The target was a cupin domain-containing protein from Hyphomicrobium sp., possibly a single domain of it. The site comprised a helical stretch bearing acidic side chains, adjoining strands with exposed hydrophobic residues, and nearby loops.

Target sequence: MNIHDVSTLLDAMPVAHVTPDMSEGDAIDCMRVLGTFQGCLMGLVHFHGQTGWERHAGGDEMLFILEGETELTQLTPDGEIQKTARKGDVVQIPAGVWHSQRTLSPVKLMFLTVSEGSEGRATRPTGP

The starting binder was a 112-residue nanobody: EVQLVESGGGLVQAGGSLRLSCVASGISSGLYGMAWYRQPPGNERDWVATINGGITEYADSVKGRFTVSRDNAKNTLYLQMNSLEPEDTATYYCWDEVKEIWGQGTLVTVSS

In silico complex, binder last:
């Protein structure tokens, strides 16, 4: 049995300034991974900036926003959906859907993400 | 299958330095939480250092002398060991905290 003091752990993490062209290695270095949960990585990030585009074919992604405010963009067959999430919000992102974040303030969040089969791109994906 | 392979061990005089490497091979999504342990001759395996999220932690006995780092582009974990003492003599193991796998170990012998 493991108990994680998420608030204390996130408070110890300096803010990572992220850009869309950030390398995968640099992105992994910004994550504090706590373990796995039902095949997902369970982890923490503290960041500010614009992410690249990601999708996770292996399953839905969950983000729990613990501090700050972030604008999420999700591509759909009919265009795009853009919504803002803030402290206390849980975001569920469907498997296989391209998404990105632009933070409005530094964000502390917990994530559940399937890493196998995940893809990232610096620029907006084209096509279906 | 994922495997961890340590290298860089050897015989060194007290006061010397060594750099250990731990390379992950096989299907891997990266090195998230990684640690070094060591097993002195005739003793149990002891924790040495951990790196996770760019945050490093060290056992008191090695703090200030050892530095853990990683290069996720190369799937490699490092341990820079400076100011080595005979008490640092051990087989050093890398541990992947997420995948829960051990490396095979690399022997470090520090002579007086």
């Amino acid at each position: 049995m493991n108990i994680h003091d998420v608030s204390t752990l996130l408070d110890a993490m300096p803010v990572a300034h992220v850009t869309p062209d950030m390398s995968e290695g640099d992105a992994i270095d910004c994550m504090r991974v706590l373990g796995t949960f039902q095949g997902c990585l369970m982890g923490l990030v503290h960041f500010h900036g614009q992410t690249g585009w990601e999708r996770h074919a292996g399953g839905d992604e969950m983000l729990f926003i613990l501090e700050g405010e972030t604008e999420l963009t999700q591509l759909t067959p009919d265009g795009e959906i853009q919504k803002t999430a803030r402290k206390g919000d849980v975001v569920q992102i469907p498997a296989g859907v391209w998404h990105s974040q632009r933070t409005l303030s530094p964000v502390k969040l917990m994530f559940l993400t399937v890493s196998e089969g995940s893809e990232g791109r610096a620029t907006r994906p084209t096509g279906p | 299958e994922v495997q961890l392979v340590e290298s860089g061990g050897g015989l060194v005089q007290a006061g010397g330095s060594l750099r250990l490497s731990c390379v992950a091979s096989g299907i891997s999504s990266g090195l998230y939480g990684m640690a070094w342990y060591r097993q002195p001759p005739g003793n149990e395996r002891d924790w040495v250092a951990t790196i996770n999220g760019g945050i490093t932690e060290y056992a008191d006995s090695v703090k200030g002398r050892f530095t853990v780092s990683r290069d996720n582009a190369k799937n490699t974990l490092y341990l820079q060991m400076n100011s080595l003492e005979p008490e640092d003599t051990a087989t050093y193991y890398c541990w992947d905290e997420v995948k829960e796998i051990w490396g095979q170990g690399t022997l470090v012998t520090v002579s007086s």

All structures and outcomes described here were computed, and none was measured. Numbering is sequential along each chain and follows no antibody scheme.

In the starting model, the binder's Y32 in CDR1 lay against target I28, M31, V33 and L41. In CDR2, N52, G53 and G54 hydrogen-bonded to the target's backbone, while framework residues R70 and N72 engaged target D29.

The first design, Y32S with I55E, was expected to weaken the complex greatly. It removed the aromatic ring from the hydrophobic patch and put a charge in CDR2 where I55 had touched target M13. The binder could no longer be placed reliably, and either mutation might have been responsible.

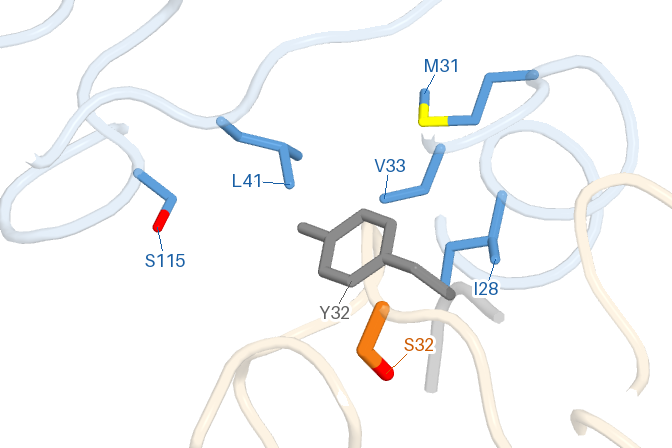
Y32S beside target I28, M31, V33 and L41, with the old side chain gray, the new one orange and target residues blue. The close-ups each come from a single predicted structure, whose polar contacts are dashed; the discussion ignores those that don't recur across predictions.

Combining Y32P, G53D and G54S lowered predicted affinity sharply, leaving no dependable binding mode. In the current lead, G53 and G54 bonded to the backbones of target M31 and D29. Replacing flexible glycines might have strained that turn, but the tyrosine was lost at the same time.

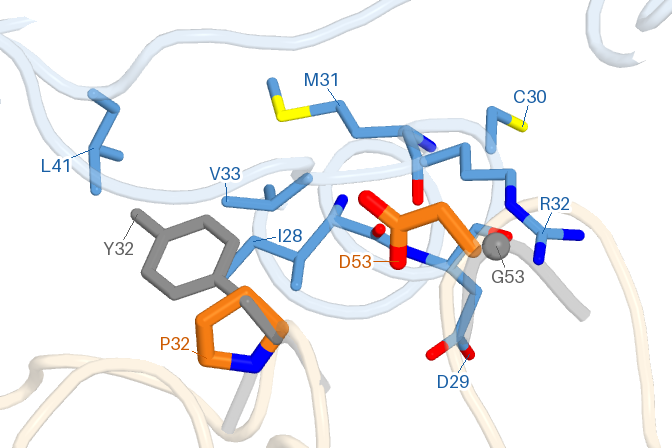
Y32P and G53D laid onto the earlier pose, near target I28 through V33 and L41.

G54R alone was expected to leave affinity about intact. The arginine kept the backbone hydrogen bond to target D29 and added packing there, while binder I55 lost its contact with target M13. Position 54 apparently had room for a side chain, but the current lead stayed.

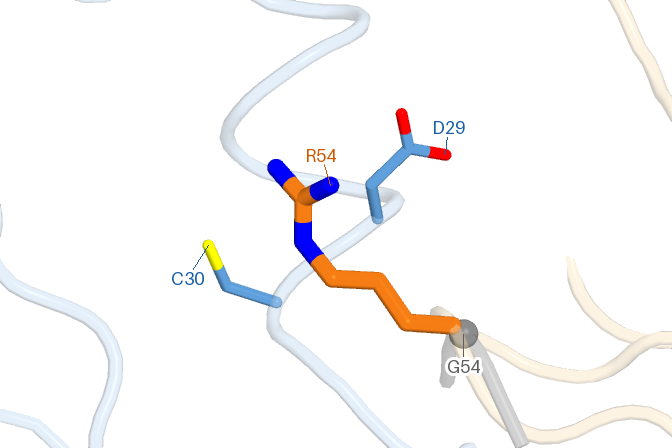
G54R beside target D29 and C30.

Under V98I, in CDR3, predicted affinity held roughly steady. Isoleucine rested on target V33 as valine had, and its extra carbon found no new partner.

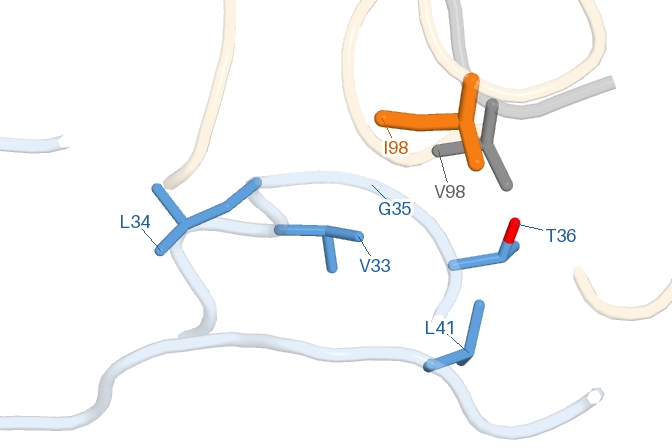
V98I near target V33, T36 and L41.

The binder bearing only Y32S was predicted to engage far less tightly than the current lead, and no reliable complex emerged. This isolated the tyrosine's importance: a small, polar serine presumably could not cover target I28, M31, V33 and L41.

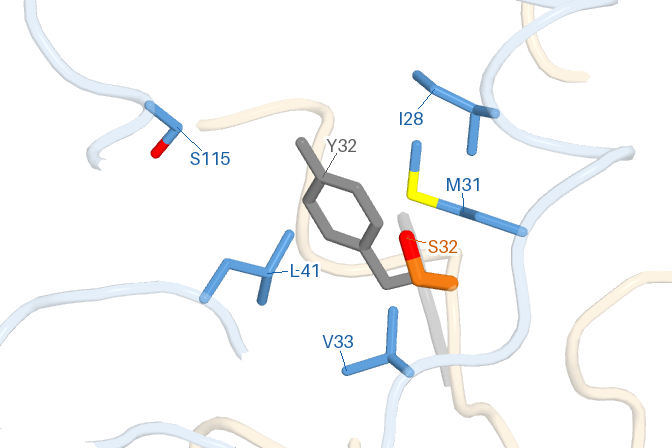
Y32S facing target I28, M31, V33, L41 and S115.

G30R with I55A was expected to strengthen the complex, and this design became the current lead. In CDR1, G30 had only grazed target I28, whereas arginine lay along I28 and E24 and formed a salt bridge with the latter. Binder A55 gave up target M13 and just brushed target R32, while binder N72 gained a hydrogen bond to the backbone of target G25. Arginine's aliphatic stem and charged tip seemed well matched to this helix, though the mutations were not separated.

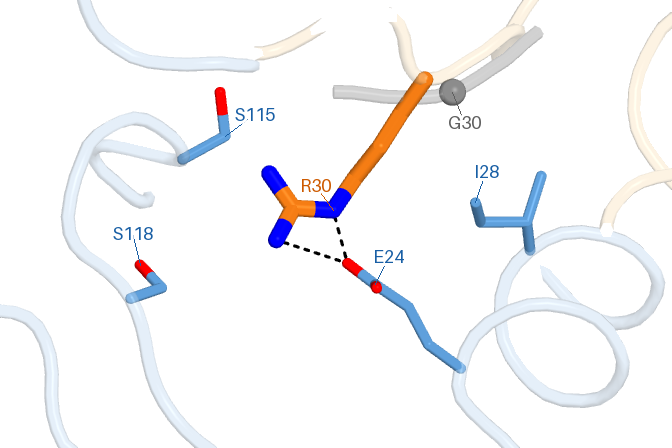
G30R near target E24, I28, S115 and S118.

Adding Y32F and G54A kept predicted affinity about the same, and neither was retained. Phenylalanine covered the same hydrophobic residues as tyrosine, and alanine preserved the backbone bond to target D29. The ring at binder position 32 thus appeared to matter more than its hydroxyl.

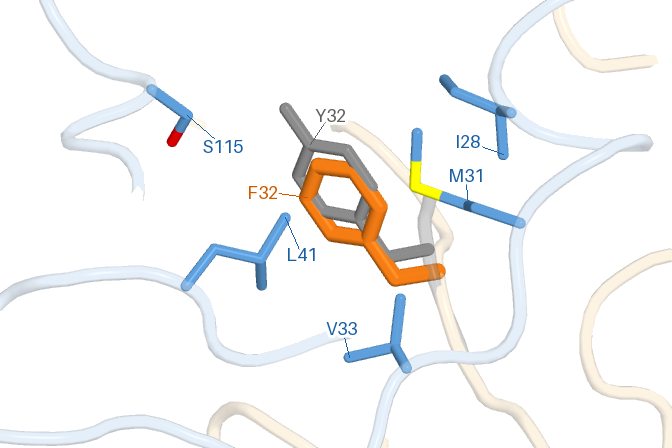
Y32F against target I28, M31, V33 and L41.

R30H and N52F together were expected to lower affinity. Histidine hydrogen-bonded to target E24 but lost the salt bridge and the I28 contact. Phenylalanine still touched target V33 but could not bond to its backbone as asparagine had. Binder Y32 also lost target V33, and a new salt bridge from binder E57 to target R32 evidently did not compensate.

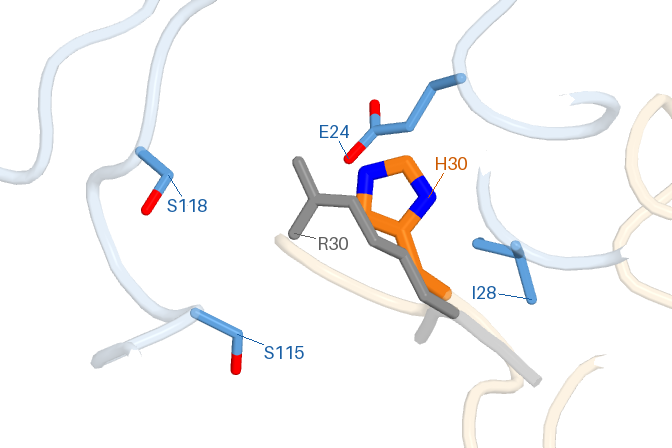
R30H near target E24 and I28.

Under Y32E and G53N, predicted affinity fell steeply, and the binder's placement became uncertain. A carboxylate would be costly to bury in the patch the tyrosine had covered. Asparagine might also have crowded the spot where G53 skimmed target I28, D29 and M31.

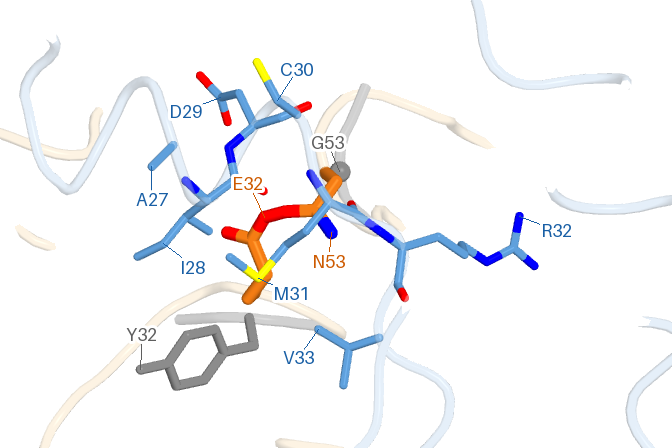
Y32E and G53N laid onto the earlier pose, beside target A27 through V33.

The binder bearing N52Q and V98Y was modelled as engaging far less tightly than the current lead. Glutamine, one methylene longer than asparagine, lost the bond to the backbone of target V33 and made only glancing contacts. Y98 lay on target T36 and L41, where valine had met V33 and L41. Binder R30 gained backbone bonds to target S115 and S118 but left I28, and binder Y32 left target V33, suggesting an unfavorable shift of the interface.

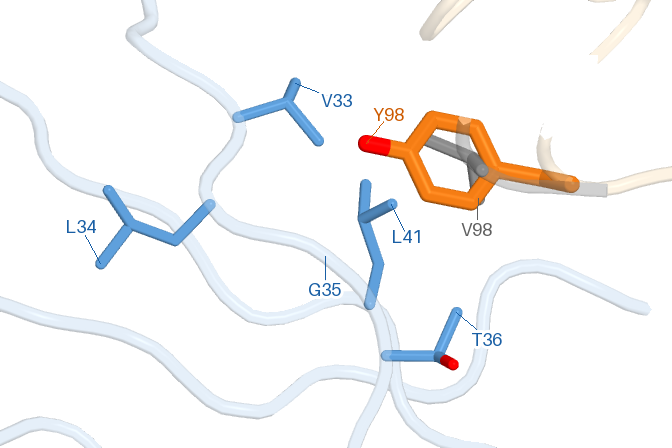
V98Y near target V33, T36 and L41.

N52I by itself was expected to weaken the complex severely, and it yielded no trustworthy pose. Asparagine had nestled against target R32 and V33 while bonding to the V33 backbone. Isoleucine is similar in size but branched and nonpolar, so it probably left that backbone group without a partner.

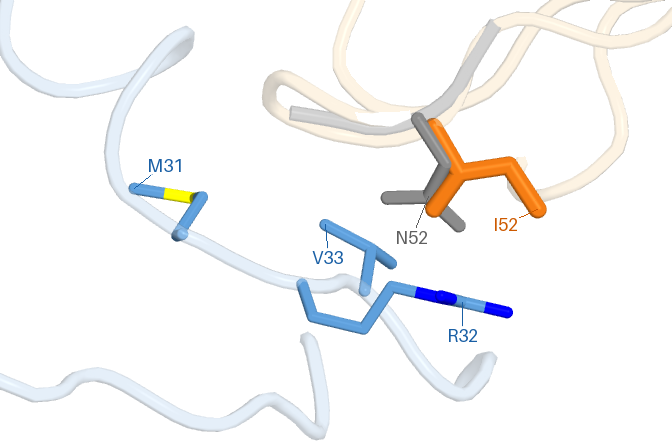
N52I laid onto the earlier pose, beside target M31, R32 and V33.

Together, S29A, G54R and E100K raised predicted affinity, and all three passed into the current lead. R54 kept the backbone bond to target D29 and added packing against it. Binder positions 29 in CDR1 and 100 in CDR3 made no consistent target contact before or after. Added positive charge might have suited the acidic site, but G54R alone had been neutral earlier, and the contacts did not explain the gain.

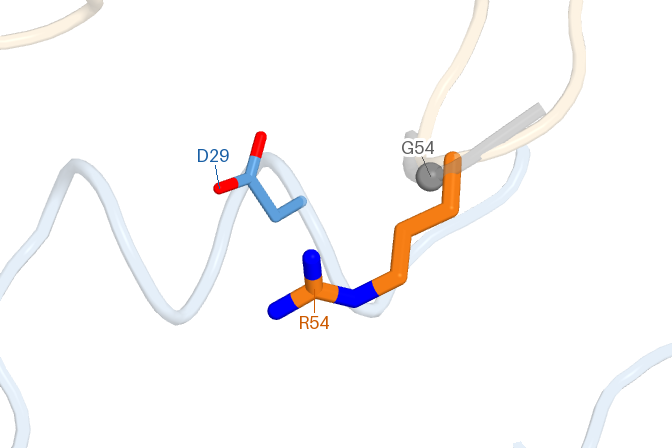
G54R beside target D29.

Y32F with N52D was expected to lower affinity greatly. Yet phenylalanine kept the ring's contacts, and aspartate kept the bond to target V33 while adding a salt bridge to target R32. Binder R30 did lose target I28, but the contacts hardly accounted for so large a drop. Since Y32F had been tolerated before, aspartate was the likelier cause, perhaps through the cost of desolvating its charge.

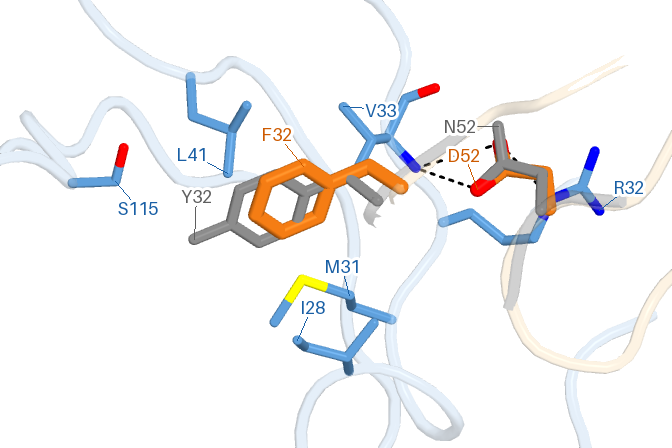
Y32F and N52D near target I28, M31, R32, V33 and L41.

Under S28T, in CDR1, computed affinity was essentially unchanged, and serine stayed. Its hydrogen bond to target E116 gave way to a faint contact, suggesting that this bond contributed little.

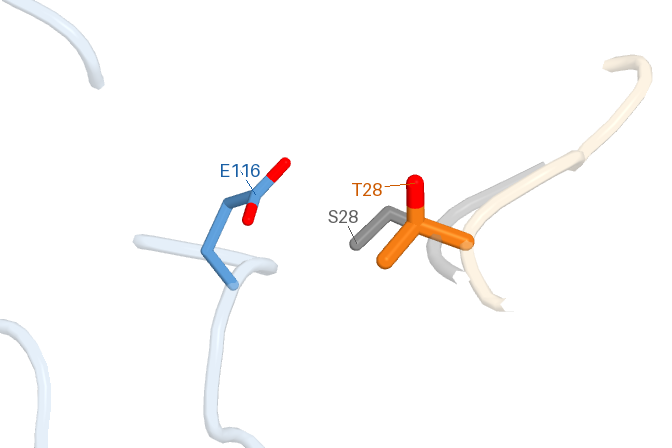
S28T beside target E116.

The binder bearing L31R, N52I and G53A was predicted to hold the target far less tightly than the current lead, with no settled orientation. L31 in CDR1 had only brushed target I28, and G53 had made similarly light contacts. N52I had been very damaging alone, so little could be inferred about its companions.

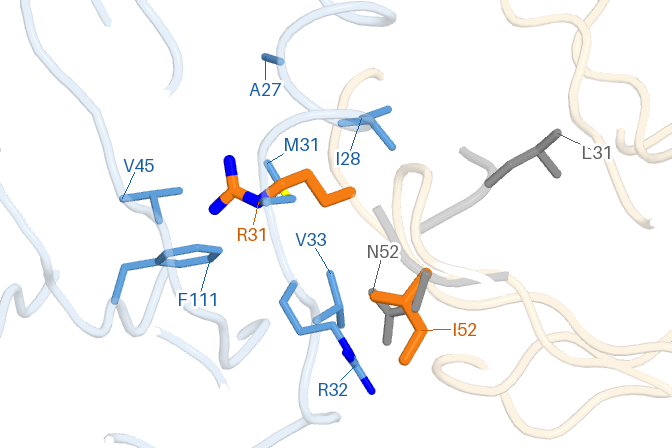
L31R and N52I laid onto the earlier pose, near target I28, M31, R32 and V33.

G33L was expected to strengthen the complex, and it joined the current lead. This CDR1 glycine had made no lasting contact, whereas leucine reached target V33, and the neighboring binder Y32 gained a contact with target S115. The leucine probably helped by burying more of the hydrophobic strand.

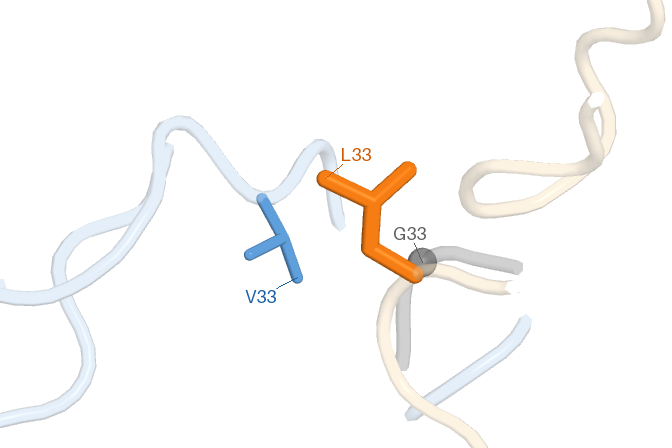
G33L beside target V33.

Introducing G53W lowered predicted affinity. Tryptophan spread over target M13, P14, M31 and R32, where glycine had touched the target only lightly, but binder R54 lost its backbone bond to target D29. The added bulk seemed to cost more in CDR2 geometry than it returned in packing.

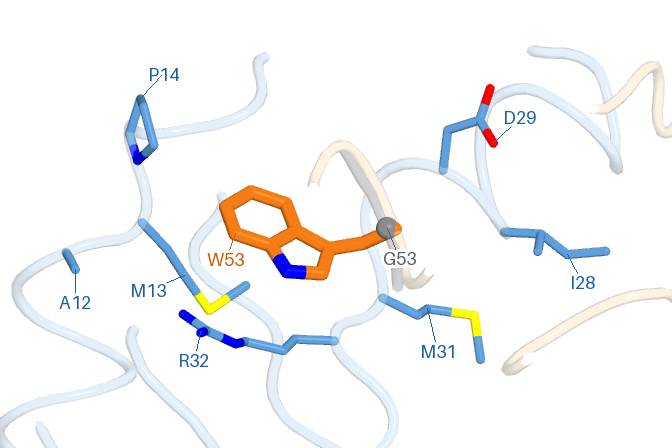
G53W near target M13, P14, D29, M31 and R32.

R30Y with G53D was expected to reduce affinity drastically, and no convincing arrangement was found. Tyrosine could not reproduce the salt bridge to target E24, and aspartate would have brought negative charge near target D29. Either could have contributed.

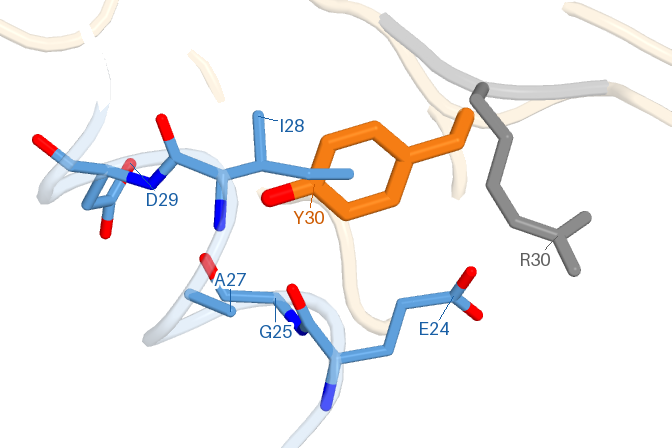
R30Y laid onto the earlier pose, near target E24, G25, I28 and D29.

The best design overall carried S29A, G30R, G33L, G54R, I55A and E100K: EVQLVESGGGLVQAGGSLRLSCVASGISARLYLMAWYRQPPGNERDWVATINGRATEYADSVKGRFTVSRDNAKNTLYLQMNSLEPEDTATYYCWDEVKKIWGQGTLVTVSS

It was predicted to bind far better than the starting nanobody, although confidence in its modelled interface was only moderate.

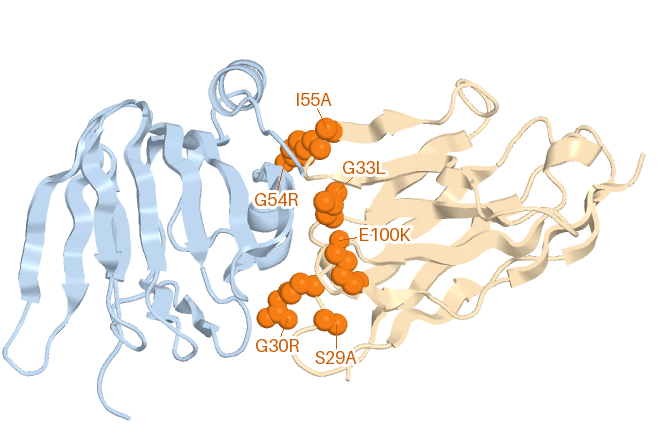
The final complex, with the target pale blue, the binder pale orange and side chains that differ from the start as orange spheres.

For this target, the predictions favored an aromatic ring at binder position 32, tyrosine or apparently phenylalanine, over target I28, M31, V33 and L41, with leucine at 33 covering target V33 and an aliphatic residue at 98 nearby. They favored asparagine at 52, bonded to the backbone of target V33, as every design that replaced it fared worse. Along the acidic helix, they favored arginine at 30 for target E24, while binder R70, N72 and the backbone of 54 held target D29. Position 54 accepted glycine, alanine or arginine, whereas 53 seemed best left as glycine. The changes to avoid were small or charged residues in place of the ring at 32, substitutions at 52, and bulk at 53 that bought new contacts at the expense of backbone pairing.